Client: The target is a LytTR family transcriptional regulator from Fibrella rubiginis.

Target sequence: MPKQGQQQLAVSELVYLRSEGNYTWLFWTNGQQTLLPRTLKYVEAKLPANAFVRLHRHHTVNSSHVVGVCQKVTGLVVRLSNGQSLVVARRRRSQILKQFQSLYERLENRP

Starting nanobody, numbered sequentially: DVQLVESGGGLVQPGGSLRLSCAASESIRRIYAMAWYRQGPGEQRELVAVINIDGSTIYADSVKGRFTISRDNAKNMVYLLMSNLRPEDTAVYYCNRGRIDPWGQGTQVTVSS

Co-folded model of the target and the binder:
């Protein structure tokens, strides 16, 4: 993904990907956002194996940037290091809970 | 917080031109790709054009060759020059950081035939 020999952001700085039709938005730790003329599937194929996980048809996140997973009334939500929260597709819920088990947060009444 | 103000829309005849402007708060001027979206009646917002931080641009197929996106980072402005307008370009046009809340009010473009 990042080009060799030019100003490039390391893959570790890539927080998540979001599809936009046949294009992919890249969201970086420095707040930078860029659009690539490539599909989400294409971009995913260029990323290190097992470093990113698909949440649903439109979102793929860097596992190292997941800071919490919580069940909300609207569904399972993944919290990212950049402050964003993304919804997990129903069919992927078990995988995400298993993968991020130690980060699971229940939103319940607490003193 | 990010604020976006679109302007420059109006009523124009087919084949005409308009230049849309997007004023963005200081917080987005140097680190964001900026995009124009449009929404026709009863439709979802669709991507029209993007300008990345490095200046590279991407256009929807329906507007390639007719629309030009540009930015002035010193003024924190993004522009969309629309040429050879068609009735199907009628929509509310929005600038945004890539479908990230909040959205501005948009600016109406109406191409009458």
């Amino acid at each position: 993904m990042p080009k060799q020999g030019q100003q490039q952001l390391a893959v570790s700085e890539l927080v998540y990907l979001r599809s936009e039709g046949n294009y992919t938005w890249l969201f970086w730790t420095n707040g930078q956002q860029t659009l690539l003329p490539r599909t989400l599937k294409y971009v995913e194929a260029k990323l290190p194996a097992n470093a990113f996980v698909r949440l649903h048809r439109h979102h793929t996140v860097n596992s190292s940037h997941v800071v919490g997973v919580c069940q909300k009334v609207t569904g399972l939500v993944v919290r990212l290091s950049n402050g964003q929260s993304l919804v997990v597709a129903r069919r992927r819920r078990s995988q995400i809970l298993k993968q991020f088990q130690s980060l699971y947060e229940r939103l319940e009444n607490r003193p | 917080d990010v604020q976006l103000v679109e302007s420059g829309g109006g009523l124009v005849q087919p084949g005409g031109s308009l230049r849309l402007s997007c004023a963005a708060s200081e917080s987005i001027r140097r680190i964001y790709a900026m995009a124009w979206y449009r929404q026709g009646p009863g439709e979802q917002r669709e991507l029209v054009a993007v300008i990345n931080i490095d200046g590279s641009t991407i256009y929807a197929d329906s507007v390639k060759g007719r629309f030009t996106i540009s930015r002035d980072n010193a003024k924190n402005m993004v522009y969309l020059l629309m040429s050879n307008l068609r009735p199907e370009d009628t929509a509310v046009y929005y600038c945004n950081r890539g479908r990230i809340d909040p959205w501005g009010q948009g600016t109406q473009v109406t191409v009458s035939s």

Consultant: All structures and binding outcomes here are computational predictions, and none has been measured.

Client: Is the Arg99Gln variant a stronger binder than the starting nanobody?

Consultant: Yes, it is predicted to be stronger. In the binder's CDR3 loop, Arg99 forms a salt bridge with target Glu20; glutamine stays against Glu20 and hydrogen-bonds to it instead. A neutral side chain may sit better beside the target's positively charged Arg18. This variant becomes the template for further substitutions.

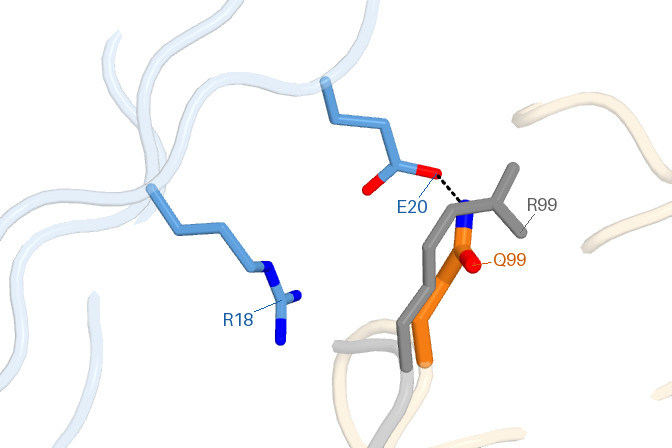
Arg99Gln near target Arg18 and Glu20, with the old side chain gray, the new one orange and target residues blue. Only one of the repeated predictions is pictured each time, with dashes for its possible hydrogen bonds; a bond that most other predictions lack is treated as absent in the text.

Client: What does Ile100Gln do to target engagement?

Consultant: It probably weakens it greatly. Both side chains rest against target Phe27, but the binder's neighboring Gln99 loses its close fit with target Glu20. The cost may lie in how these adjacent CDR3 residues fit together.

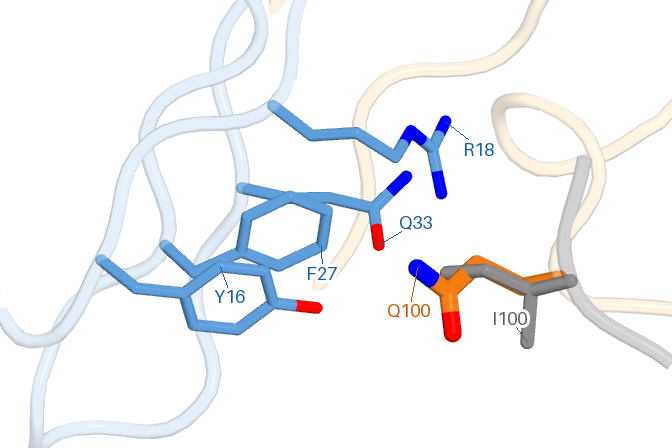
Ile100Gln with target Arg18, Phe27 and Gln33.

Client: Does the Tyr32Asn variant hold the target more tightly?

Consultant: Seemingly not; its predicted grip loosens sharply. Tyr32, in CDR1, lies against target Gln33, and with asparagine no reliable binding arrangement emerges. A small amide presumably cannot replace the ring's broad surface.

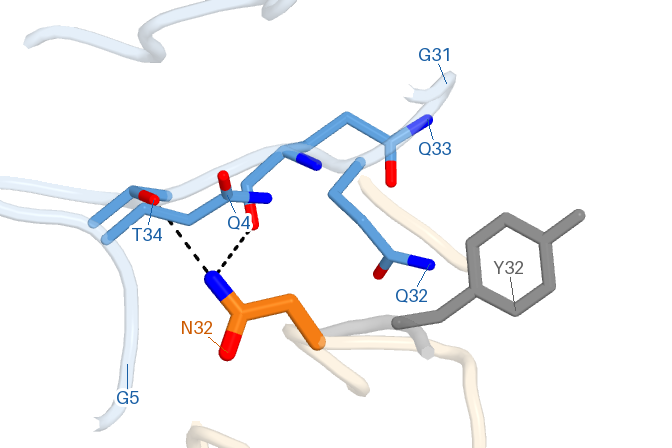
Tyr32Asn with target Gly31, Gln32, Gln33 and Thr34.

Client: Is Arg97Leu stronger than the template?

Consultant: No, it is predicted to be far weaker. Arg97, in CDR3, sits by target Gln33, while the leucine variant cannot be placed with confidence. A branched hydrocarbon may suit this polar neighborhood poorly.

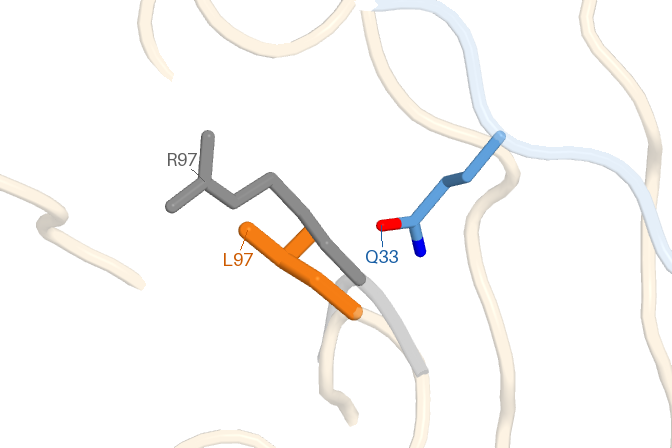
Arg97Leu beside target Gln33.

Client: What should I expect from Asn52Gln + Tyr59Gly?

Consultant: Probably stronger engagement. In CDR2, Gln52 keeps asparagine's hydrogen bond to the backbone of target Leu35 but gives up contact with target Thr34. Position 59 only grazes target Tyr23, before and after.

The nanobody also shifts. Its Tyr32 now meets target Trp28 and hydrogen-bonds to Asn30, and its Arg30 gains a backbone hydrogen bond with target Gln32. Binder Ala33 and Ile53 lose their contacts with target Gln33 and Gln32, respectively. The new seating may explain the gain, though neither substitution can be credited alone. Both enter the template.

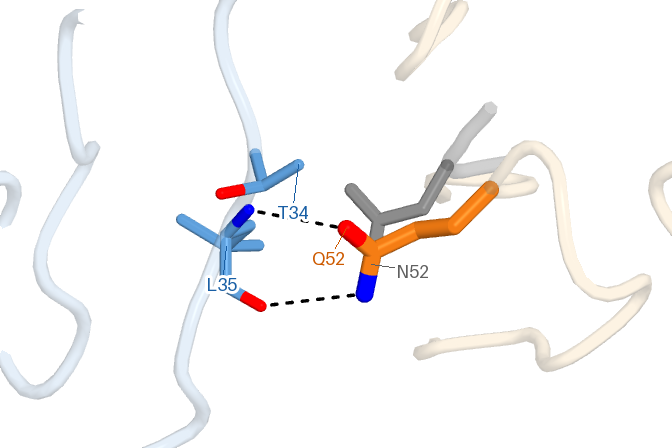
Asn52Gln with target Thr34 and Leu35.

Client: Does Ile31Leu tighten the hold?

Consultant: Seemingly not; the modelled grip loosens. Ile31, in CDR1, only brushes target Gln32, whereas Leu31 makes a backbone hydrogen bond with it. However, the contacts just gained by binder Arg30 and Tyr32 vanish, and the older ones of Ala33 and Ile53 return. That reversal suggests the newer seating matters.

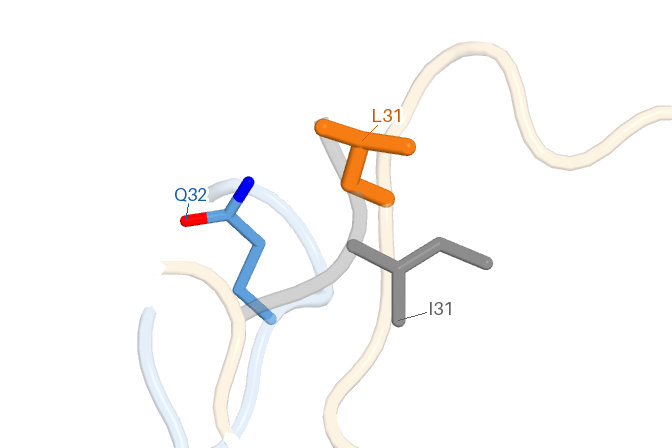
Ile31Leu beside target Gln32.

Client: Is Arg97His a stronger binder than the template?

Consultant: No, far weaker in the prediction. Arg97 lightly touches target Trp25, Gly31, Gln32 and Gln33; histidine skims only Gln33. Binder Gln99 also loses its fit against target Glu20, and binder Ile100 its contact with target Gln33. Arginine may help position the loop despite making little direct contact.

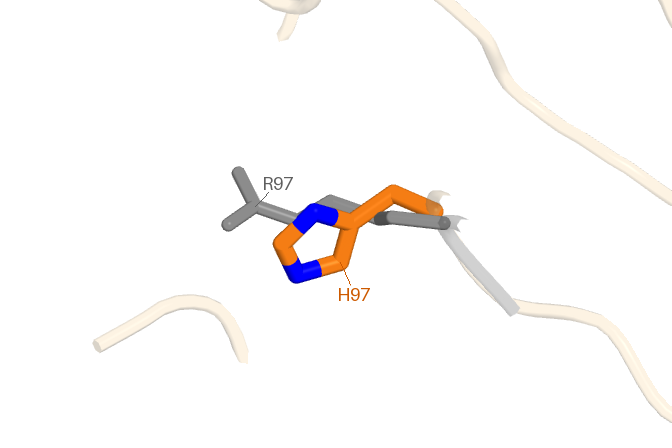
Arg97His, with the old binder laid onto the new pose and no target residue close enough to draw.

Client: How does Arg30Ser + Gln99Ser affect engagement?

Consultant: Probably no change. Ser30 keeps the backbone hydrogen bond with target Gln32, which needs no particular side chain. Ser99 gives up glutamine's contacts with target Glu20 and hydrogen-bonds to target Arg18 and Gln33, while binder Ile100 adds a backbone bond with Gln33. It looks like an even trade, and the template stays.

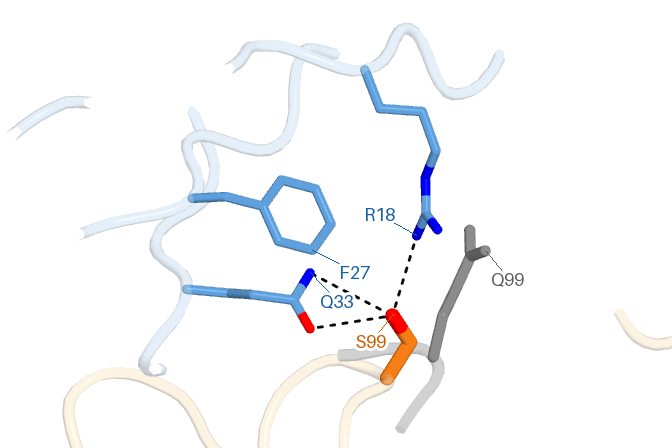
Gln99Ser with target Arg18, Phe27 and Gln33, the old binder laid onto the new pose.

Client: Does Arg97Lys hold on more tightly?

Consultant: Seemingly not; the computed grip loosens, though less than with histidine or leucine. Of arginine's light contacts, lysine retains only target Gln33. Binder Gln99 leaves target Glu20 for a backbone bond with Gln33, and binder Ile100 loses Gln33. Positive charge may help, but arginine's longer reach and flat guanidinium group appear to matter too.

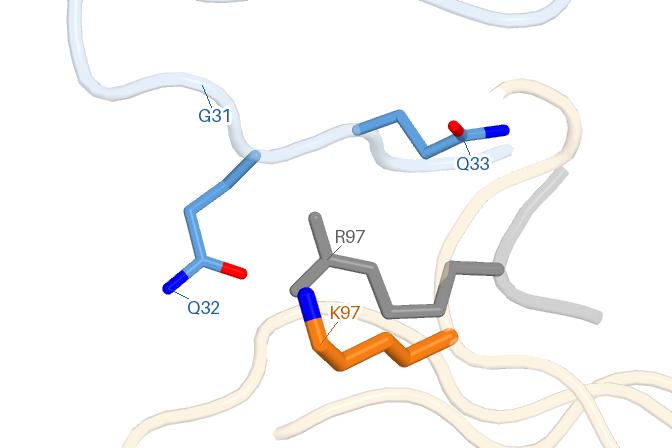
Arg97Lys with target Gly31, Gln32 and Gln33.

Client: Is Gln52Tyr + Gln99Arg stronger than the template?

Consultant: No, it is expected to be far weaker. The template's glutamines hydrogen-bond to the target's Leu35 backbone and Glu20, respectively, and the variant finds no dependable placement. Arg99 is accommodated in the starting design, so the bulky tyrosine is a suspect, but the pair does not isolate it.

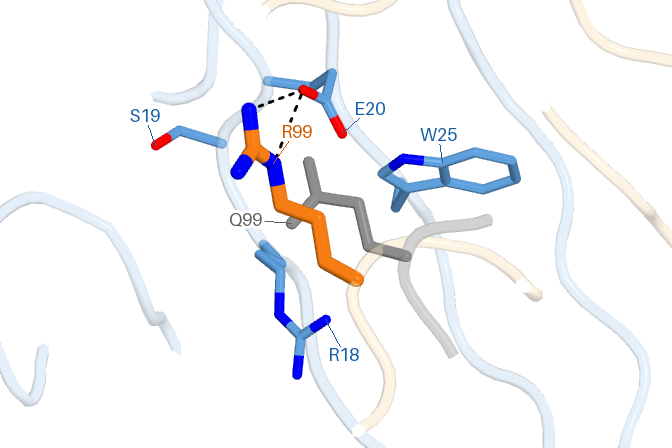
Gln99Arg with target Arg18, Glu20 and Trp25.

Client: What is the consequence of Ile31Val?

Consultant: Probably weaker engagement. Valine skims target Gln32 just as isoleucine does, yet binder Gln99, in another loop, loses its close fit with target Glu20. The local contacts do not explain this result.

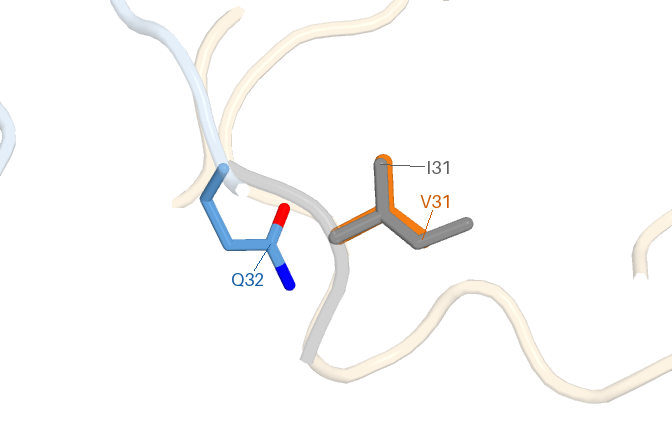
Ile31Val beside target Gln32.

Client: Does Ile58Thr + Ile100Val grip more tightly?

Consultant: Seemingly not; the predicted grip stays similar. Thr58, in CDR2, keeps target Tyr23 and Leu35 but loses Pro37, while binder Gln52 gains contact with Leu35. Val100 still meets target Phe27 and Gln33. These smaller branched residues apparently cover enough of the same surface, but the template is unchanged.

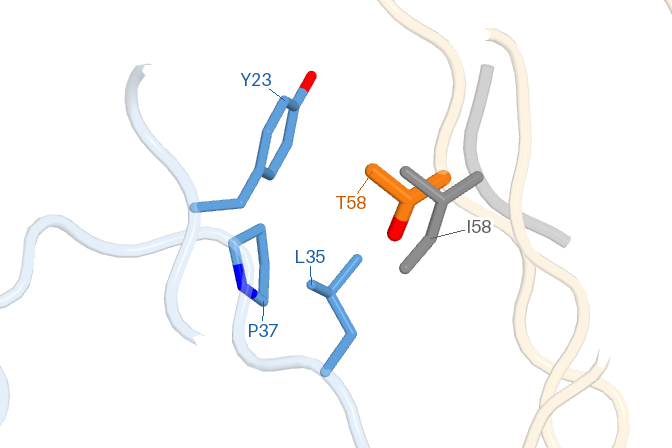
Ile58Thr with target Tyr23, Leu35 and Pro37.

Client: Is Val50Ile a stronger binder?

Consultant: No, it is predicted to be far weaker. Val50, in CDR2, nestles against target Trp25 and Leu35, and isoleucine leaves the complex without a convincing arrangement. This hydrophobic spot may be too snug for even one extra carbon.

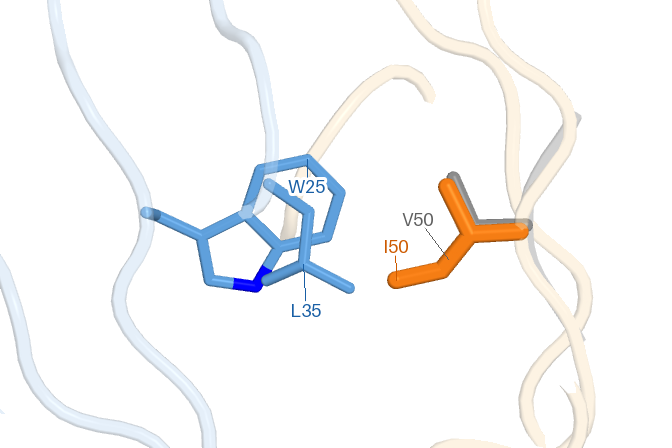
Val50Ile with target Trp25 and Leu35, the variant laid onto the template's pose.

Client: What happens to engagement with Tyr32Thr + Arg97Leu?

Consultant: It probably weakens greatly, with no trustworthy placement. The template's Tyr32 lies against target Trp28, Gln32 and Thr34 and hydrogen-bonds to Asn30, a span threonine is unlikely to cover. Arg97's light contacts are at stake too. Since Arg97Leu alone is very damaging in an earlier template, threonine's share is uncertain.

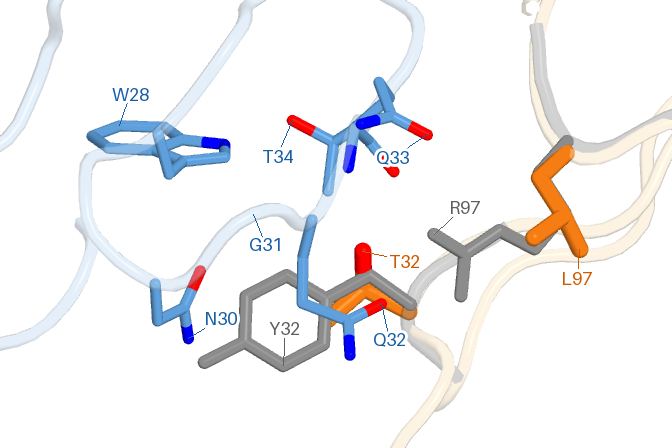
Tyr32Thr + Arg97Leu with target Trp28, Asn30, Gln32 and Gln33, the variant laid onto the template's pose.

Client: Does Gly98Leu + Ile100Tyr hold on more tightly?

Consultant: Seemingly not; the predicted grip is much looser, and the binder's position becomes uncertain. In the template, Gly98 passes close to target Arg18, Trp25 and Phe27, and Ile100 rests on Phe27 and Gln33. Enlarging both plausibly crowds CDR3, though either could be responsible.

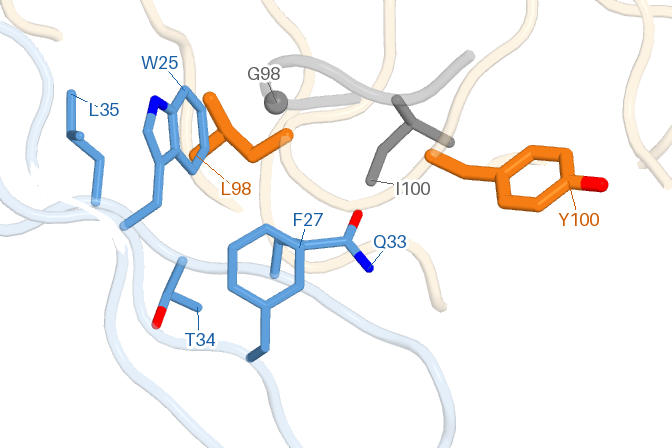
Gly98Leu + Ile100Tyr with target Trp25, Phe27 and Gln33, the variant laid onto the template's pose.

Client: Is Arg30Ile + Ile31Tyr stronger than the template?

Consultant: No, far weaker by prediction. Ile30 loses the backbone bond with target Gln32 and makes no lasting contact, while Tyr31 merely brushes target Gln32 and Gln33. Binder Tyr32 loses target Trp28 and its hydrogen bonds with Asn30 and Gln32. Binder Arg97 gains a backbone bond with target Gln33, apparently too little to offset the disturbed CDR1.

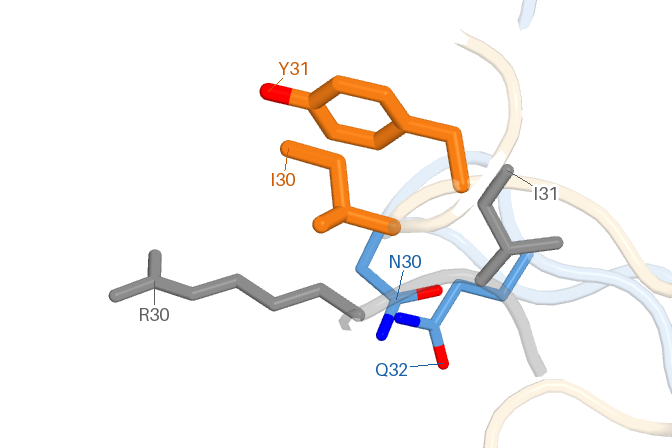
Arg30Ile + Ile31Tyr with target Asn30 and Gln32.

Client: What should I expect from Gln99Ser + Ile100Gln?

Consultant: Probably stronger engagement. Ser99 leaves target Glu20, hydrogen-bonds to target Arg18 and Gln33, and fits against Trp25. Gln100 keeps isoleucine's contacts with target Phe27 and Gln33 and adds a hydrogen bond to Gln33. Binder Leu47, in the framework, moves from target Tyr23 to Glu20.

Ile100Gln is very costly beside Gln99 in an earlier template, and Gln99Ser brings no gain when paired with Arg30Ser. The small serine may let Gln100 settle, although the intervening CDR2 changes could also contribute. Both substitutions are kept.

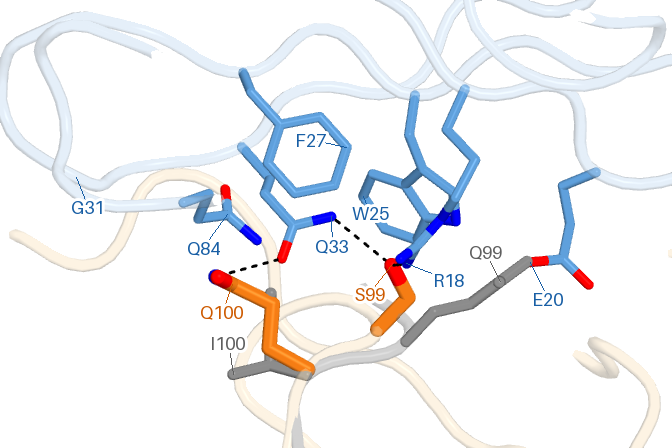
Gln99Ser + Ile100Gln with target Arg18, Glu20, Trp25, Phe27 and Gln33.

Client: Which design comes out best?

Consultant: This latest template, carrying Asn52Gln + Tyr59Gly + Arg99Ser + Ile100Gln relative to the start. It is predicted to bind far better than the starting nanobody, with a confidently modelled interface.

Final sequence: DVQLVESGGGLVQPGGSLRLSCAASESIRRIYAMAWYRQGPGEQRELVAVIQIDGSTIGADSVKGRFTISRDNAKNMVYLLMSNLRPEDTAVYYCNRGSQDPWGQGTQVTVSS

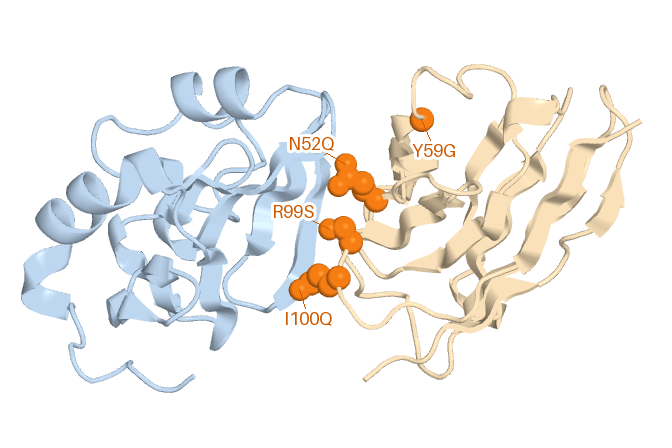
The final complex, with the target pale blue, the binder pale orange and side chains that differ from the start as orange spheres.

Client: What does this target want from a binder?

Consultant: The predictions favor compact nonpolar residues against the target's strands: binder Ala33, Ala35 and Val50 on target Trp25, with Val50 and Ile58 covering target Leu35. Around them, they favor hydrogen bonding, from binder Tyr37 to target Glu20 and Trp25, Gln52 to the target's Leu35 backbone, and the Gly59 backbone to target Tyr23.

In CDR1, they favor Tyr32, whose ring and hydroxyl reach target Trp28 and Asn30, with isoleucine beside it at 31. In CDR3, they favor keeping Arg97 and Gly98, followed by the neutral polar pair Ser99 and Gln100, which together engage target Arg18, Trp25, Phe27 and Gln33.

They disfavor extra bulk at binder position 50, shrinking Tyr32, and replacing Ile31 or Arg97 even with close relatives. Combinations that bring large side chains to 52, 98 or 100 also fare poorly. Positions 99 and 100 are best judged together, since glutamine at 100 is favored only in the design with serine beside it.